# Nanobody variants against a bacterial thioredoxin family protein

Target, a bacterial thioredoxin family protein: MPTPRIELLWWPGCPSHPRAKTMLAEALREHGLDPERIEARQVLTLEEARAEAFVGSPTIRISGVDIAPPDDPTPALTCRLYFDRDGRPGPLPDPRDLRDALDRAISTA

Starting nanobody (VHH): QLQLVESGGGLVQAGGSMRLSCAASRNFDYVMVGWHRQAPGKQRELVAKIFGDAGHMADSVKGRFTISRDNTKNTVYLQMNSLKVEDTAVYYCAAYDYWQEKYYWGQGTQVTVSS

Here is the predicted structure of the unmutated complex.
């Protein structure tokens, strides 16, 4: 099966990225994909955030597409606040959105 | 575990200025703090938020309101300038703690802008 590009962008001022990496690794294993393929990249400066179009930590991209596209695309060194499909706020995207993004990326390859 | 106390509200003439304060019971490490408002008959809306030094203002108040924080006092401020009658609302401080994954609200403070 073709392997989509898997990116995890993070800023150390936000504590959420280890849990984001764990969630991403679990979703990859469920899809028969190797978690070692996660491209984790640290974003430290506003200049780097602009270059990456990084809107906050953590950001997960599958095949270059944010799995939970932001309403405000302004680059920033900050934490993201995500809302799950039940409307609950949290530090991570809904795992179902991640799973759907992986399903789409594998299907279109 | 996180208590928020708003202060600084009251009556002000249109065109005037007012500063709201949100004092927290502990430091704001890993906490997003926001100001929300609810006018009579309307839904509560986000006015401004801050995490660390990164502040954001809603379009309706951009250029007139500024959010800032003082870590030595565990306090977040909303500076409101060029106030309009339509800014009349109860203003609430809210905080999301990324470590504990909990949302906290203050009691609210009334701001009334008279013409």
């Amino acid at each position: 099966m073709p392997t989509p590009r898997i990116e995890l962008l993070w800023w150390p001022g936000c504590p959420s990225h280890p849990r984001a990496k764990t969630m991403l690794a679990e979703a990859l294993r469920e899809h028969g994909l190797d978690p070692e393929r996660i491209e984790a990249r640290q974003v430290l400066t506003l200049e780097e955030a602009r270059a990456e179009a990084f809107v906050g930590s953590p950001t997960i991209r599958i095949s270059g597409v944010d799995i939970a596209p932001p309403d405000d695309p302004t680059p920033a060194l900050t934490c993201r606040l995500y809302f799950d499909r039940d409307g609950r706020p949290g530090p991570l995207p809904d795992p179902r959105d991640l799973r759907d993004a992986l399903d789409r990326a594998i299907s279109t390859a | 575990q996180l208590q928020l106390v708003e202060s600084g509200g009251g009556l002000v003439q249109a065109g005037g200025s007012m500063r709201l304060s949100c004092a927290a019971s502990r430091n704001f490490d890993y906490v997003m703090v926001g100001w929300h408002r609810q006018a009579p008959g309307k839904q509560r809306e986000l006015v401004a938020k801050i995490f660390g030094d990164a502040g954001h203002m809603a379009d309706s108040v951009k250029g007139r309101f500024t959010i800032s924080r003082d870590n030595t006092k565990n306090t977040v401020y909303l500076q409101m300038n060029s106030l309009k009658v339509e800014d009349t609302a109860v203003y609430y401080c809210a905080a999301y703690d990324y470590w504990q994954e909990k949302y906290y609200w203050g009691q609210g403070t009334q701001v009334t802008v008279s013409s």

The site lay mostly on target loops, around W11 and P15, C79 to L81, and G90 and P91, with R19 on a nearby helix. The binder met this largely nonpolar surface with aromatic side chains from all three CDRs, and its E101 formed a salt bridge with target R19.

All structures, and all gains or losses in binding, were computed rather than measured. Numbering is sequential along each chain and follows no antibody scheme. Each mutant was compared with the working design, the best one up to that point.

## 1. Mutant Y98I

If the binder took on Y98I, its engagement with the target was predicted to be severely impaired. In CDR3, Y98 had packed against target P15, C79, R80 and P91 and hydrogen-bonded to the R80 backbone. The mutant could not be placed reliably on the target, plausibly because isoleucine has neither the ring nor the hydroxyl. Y98 stayed.

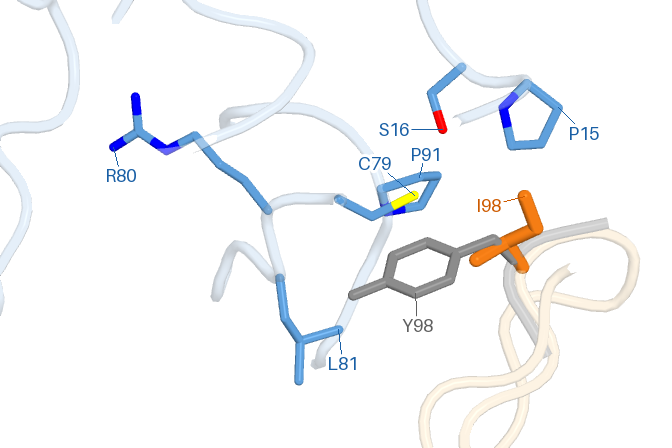
Y98I laid onto the earlier design's pose, with the old side chain gray, the new one orange, and target residues including P15, C79, R80 and P91 blue. Here and below, any dashes link polar atoms that lie close in one sampled model; only those that persist from model to model count as bonds in the text.

## 2. Mutant M32N

Edited by M32N, the binder was expected to bind much less strongly. M32, in CDR1, had only grazed target T78 and C79, yet the mutant had no dependable binding mode. A short, polar amide may be a poor substitute for a flexible, nonpolar chain beside that cysteine. The replacement was dropped.

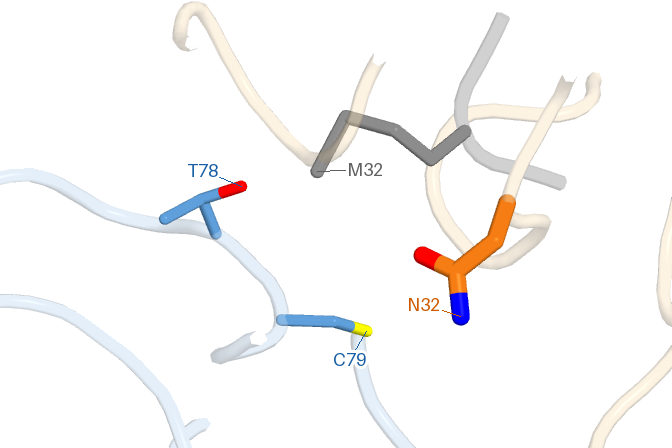
M32N beside target T78 and C79.

## 3. Mutant H56Q

With H56Q, the binder appeared in the model to bind more tightly. In CDR2, H56 had brushed target D72, whereas glutamine lightly touched T74 and A76 as well. Elsewhere, binder M32 now packed against target C79. A flexible amide may fit this loop more easily than a ring, although the contacts were faint. This became the working design.

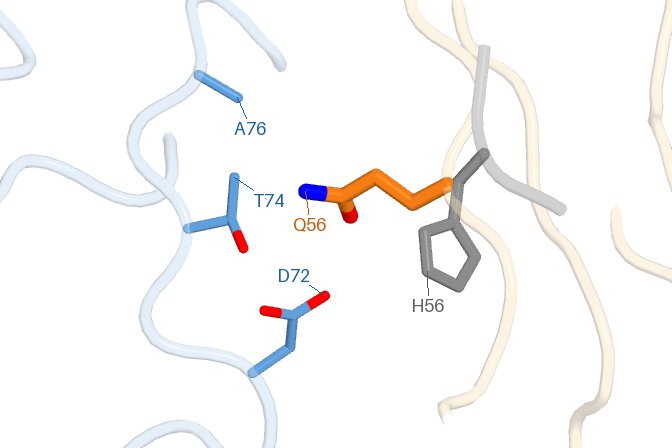
H56Q with target D72, T74 and A76.

## 4. Mutant M32V

The M32V variant was predicted to bind far less strongly. Methionine had rested against target C79, and with valine no convincing complex emerged. Valine is nonpolar but short and branched, so this result and M32N together suggested a need for methionine's reach. M32 was retained.

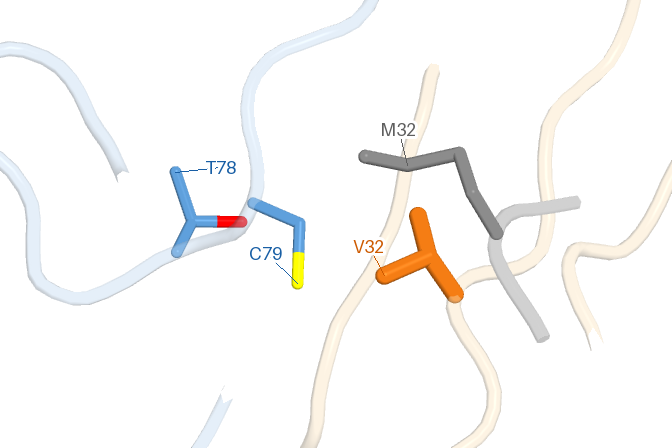
M32V beside target T78 and C79.

## 5. Mutant Y30L, Y103W

With Y30L and Y103W installed, the design was computed to be a greatly inferior binder. Y30 in CDR1 had lain against target P15, and Y103 in CDR3 against target P89. The mutant's position on the target was uncertain. Tyrosine rings stack well on proline, and either the smaller leucine or the bulkier tryptophan could have spoiled that fit. Their effects could not be separated, and neither was kept.

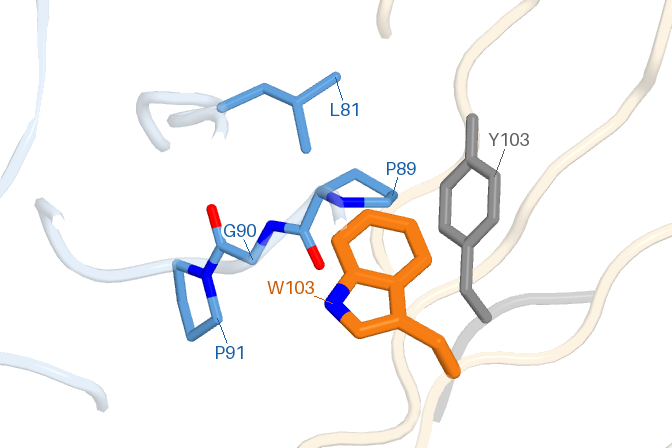
Y103W near target L81, P89, G90 and P91.

## 6. Mutant Y98I

If the working design, now carrying Q56, took on Y98I, its predicted engagement was again badly impaired. Tyrosine had contacted target P15, C79 and P91 and bonded to the R80 backbone, while isoleucine gave no trustworthy placement. The gain from Q56 evidently could not offset the loss, and Y98 remained.

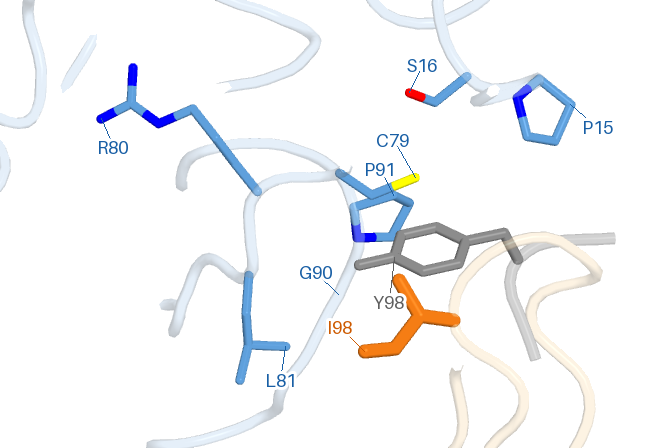
Y98I among target P15, C79, R80 and P91.

## 7. Mutant W99L

Edited by W99L, the binder was expected to bind more strongly. Both side chains packed against target P15 from CDR3. Binder Y96 gained packing against target P89, while binder M32 lost its packing against C79. Leucine seemed sufficient to cover the proline, and its smaller bulk may have let CDR3 settle better. L99 joined Q56 in the working design.

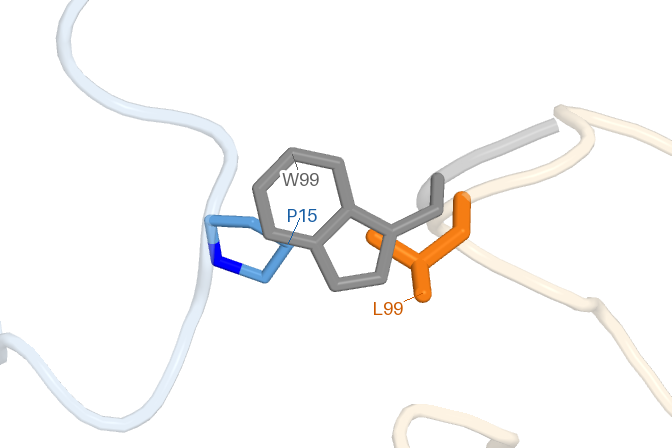
W99L next to target P15.

## 8. Mutant Y98S

With Y98S, the modelled binder appeared to bind far less tightly. Y98 had been nestled among target P15, C79, R80 and P91, and the serine mutant found no clear orientation. Serine keeps a hydroxyl, but is probably too short to fill this space or reach the R80 backbone. It was not carried forward.

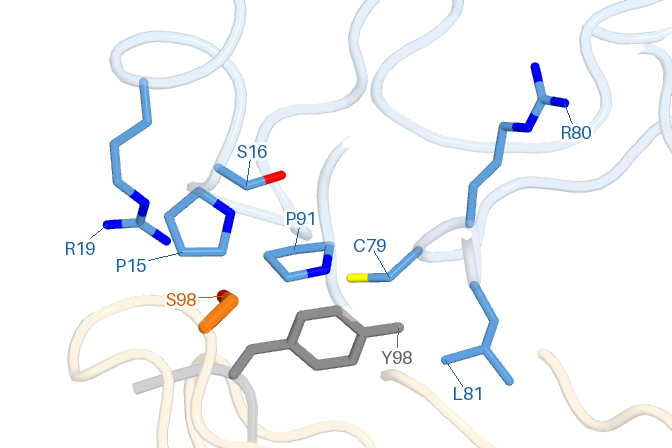
Y98S with target P15, R19, C79, R80 and P91.

## 9. Mutant M57Y

The M57Y variant was predicted to bind about as strongly as the working design. Methionine and tyrosine alike only skimmed target D72, so this CDR2 position seemed too peripheral for a ring to add anything. The working design kept M57.

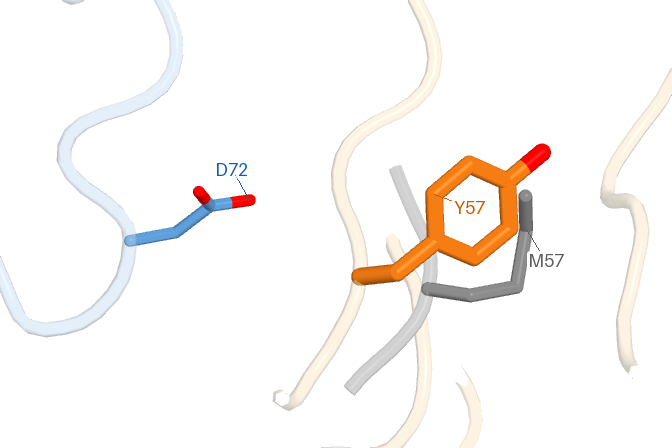
M57Y near target D72.

## 10. Mutant Y96L

With Y96L installed, the design was computed to be a superior binder. In CDR3, Y96 had covered target L81, P89, G90 and P91, of which leucine kept only G90 and P91. New packing appeared elsewhere: binder M32 against target C79, Y98 against C14, and E101 against R19. The smaller nonpolar side chain may have allowed the rest of the binder to sit closer. L96 entered the working design.

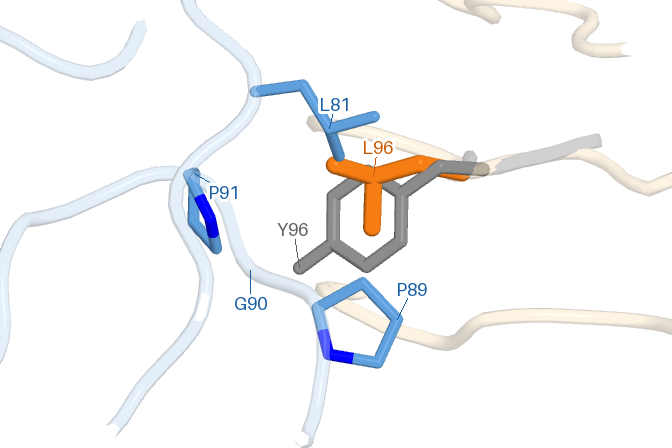
Y96L facing target L81, P89, G90 and P91.

## 11. Mutant L96G

If the binder took on L96G, its engagement was expected to be sharply impaired. Leucine had pressed against target G90 and P91, and without it the complex could not be modelled with confidence. Glycine probably left a gap and loosened CDR3, suggesting a limit to how small this residue could be. L96 stayed.

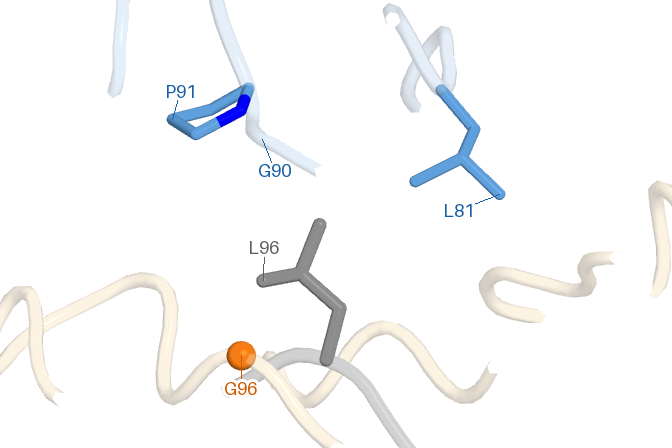
L96G facing target L81, G90 and P91.

## 12. Mutant F51W, Y103N

Edited by F51W and Y103N, the binder was predicted to bind less strongly. In CDR2, W51 lay against target W11 and C79, as F51 had. N103 traded tyrosine's packing against target P89 for a hydrogen bond to its backbone. Binder H36 also gained contact with target F83, and binder W105 with P89. These contacts did not clearly explain the decline, and neither replacement was tested alone. Both were dropped.

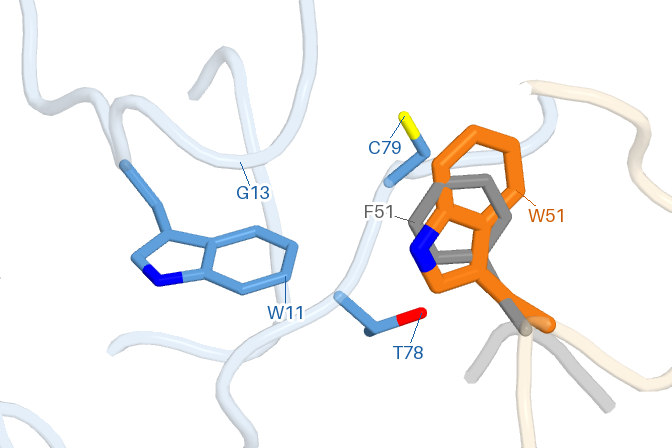
F51W with target W11, G13, T78 and C79.

## 13. Mutant L96V, Y98G

With L96V and Y98G, the binder appeared in the model to bind much less tightly. L96 had met target G90 and P91, while Y98 had met C14, P15, C79, P91 and the R80 backbone. No reliable arrangement was found for the mutant. Given the earlier results at position 98, losing tyrosine could have been enough, so valine's own effect remained unknown. The working design was unchanged.

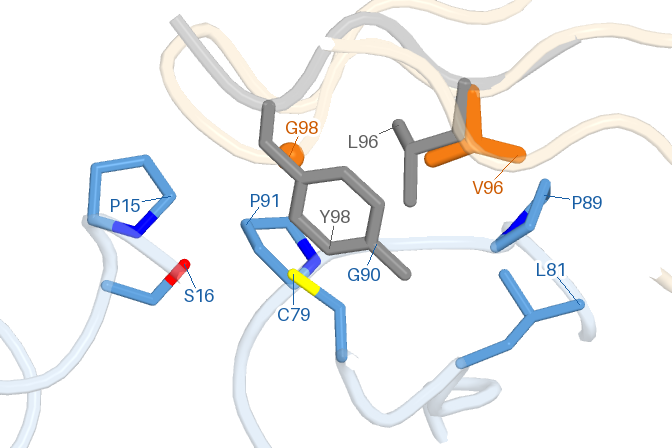
L96V and Y98G laid onto the earlier design's pose, near target P15, C79, G90 and P91.

## 14. Mutant L96K

The L96K variant was expected to bind far less strongly. Leucine had sat against target G90 and P91, whereas lysine left the binding mode unresolved. Burying a charge against this uncharged patch would probably be costly. L96 was retained.

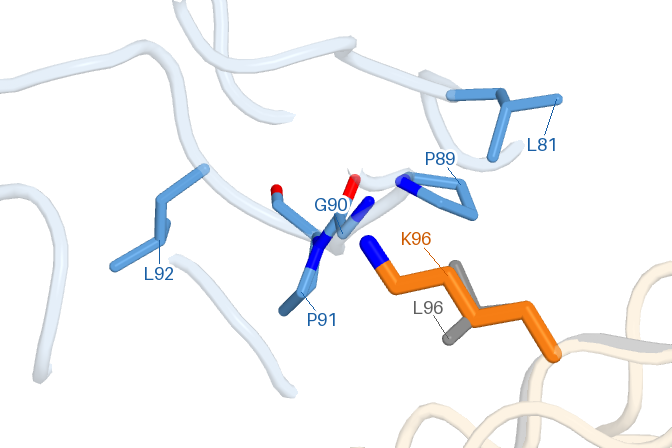
L96K near target L81, P89, G90, P91 and L92.

## 15. Mutant F28L, A54V

With F28L and A54V installed, the design was computed to be a superior binder. Position 28, in CDR1, made no persistent target contact before or after. In CDR2, A54 had just brushed target L77 and T78, while valine packed against T78. The added nonpolar bulk offered a plausible explanation, but an indirect effect of L28 on loop shape could not be excluded. Both were carried forward.

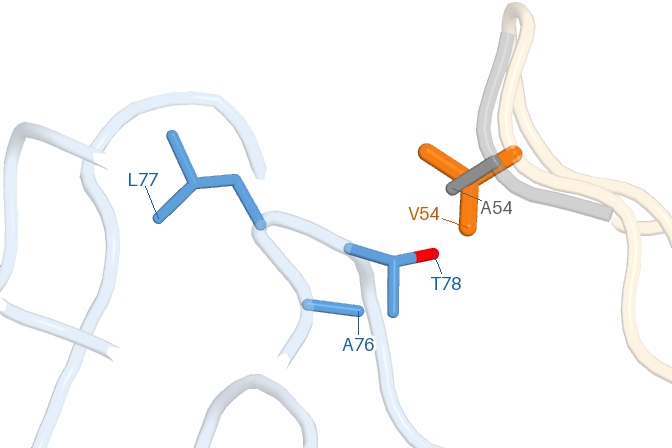
A54V beside target A76, L77 and T78.

## 16. Mutant Y98H

If the binder took on Y98H, its engagement was predicted to be greatly impaired. Histidine still packed against target P15, C79 and P91, but lost tyrosine's contact with C14 and its hydrogen bond to the R80 backbone. An aromatic ring alone therefore seemed insufficient without tyrosine's length and hydroxyl. Y98 stayed.

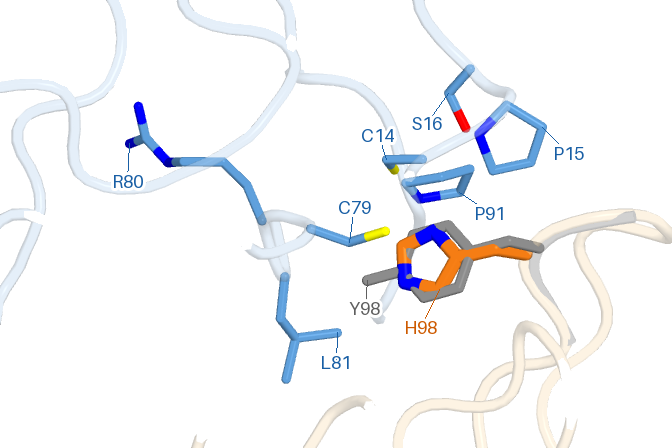
Y98H among target C14, P15, C79, R80 and P91.

## The final design

The best design carried F28L, A54V, H56Q, Y96L and W99L. It was predicted to bind far better than the start, with a confidently modelled interface.

Final sequence: QLQLVESGGGLVQAGGSMRLSCAASRNLDYVMVGWHRQAPGKQRELVAKIFGDVGQMADSVKGRFTISRDNTKNTVYLQMNSLKVEDTAVYYCAALDYLQEKYYWGQGTQVTVSS

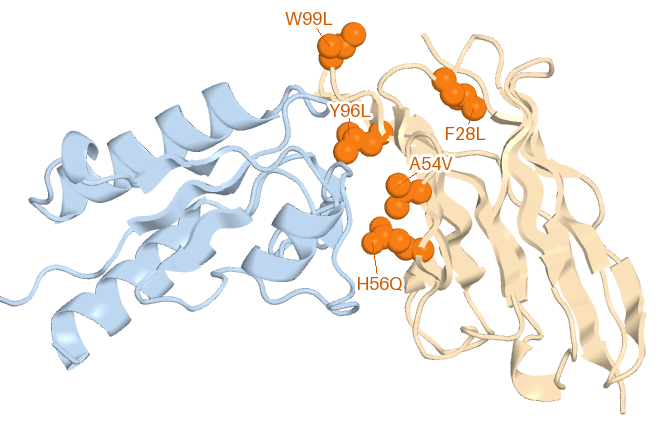
The whole final complex, with the target pale blue, the binder pale orange, and side chains that differ from the start as orange spheres.

## What this target wants from a binder

The predictions favored tyrosine at binder position 98, packed among target C14, P15, C79 and P91 and hydrogen-bonded to the R80 backbone. They also favored a long, nonpolar methionine at 32 against target C79. Leucine was preferred to the larger aromatics at 96, against target G90 and P91, and at 99, against P15. Toward the edge, glutamine was favored at 56, as was valine at 54 when paired with leucine at 28.

In the final model, binder Y30, F51 and Y103 laid rings against target P15, W11 and P89, respectively. Binder H36, L46 and K49 covered target L81 and F83, and salt bridges joined binder E101 to target R19 and binder K62 to target D72. None of these binder positions was varied alone.

The predictions argued against shorter side chains at 98 or 32, and against glycine or lysine at 96. They also disfavored the pairs Y30L with Y103W and F51W with Y103N.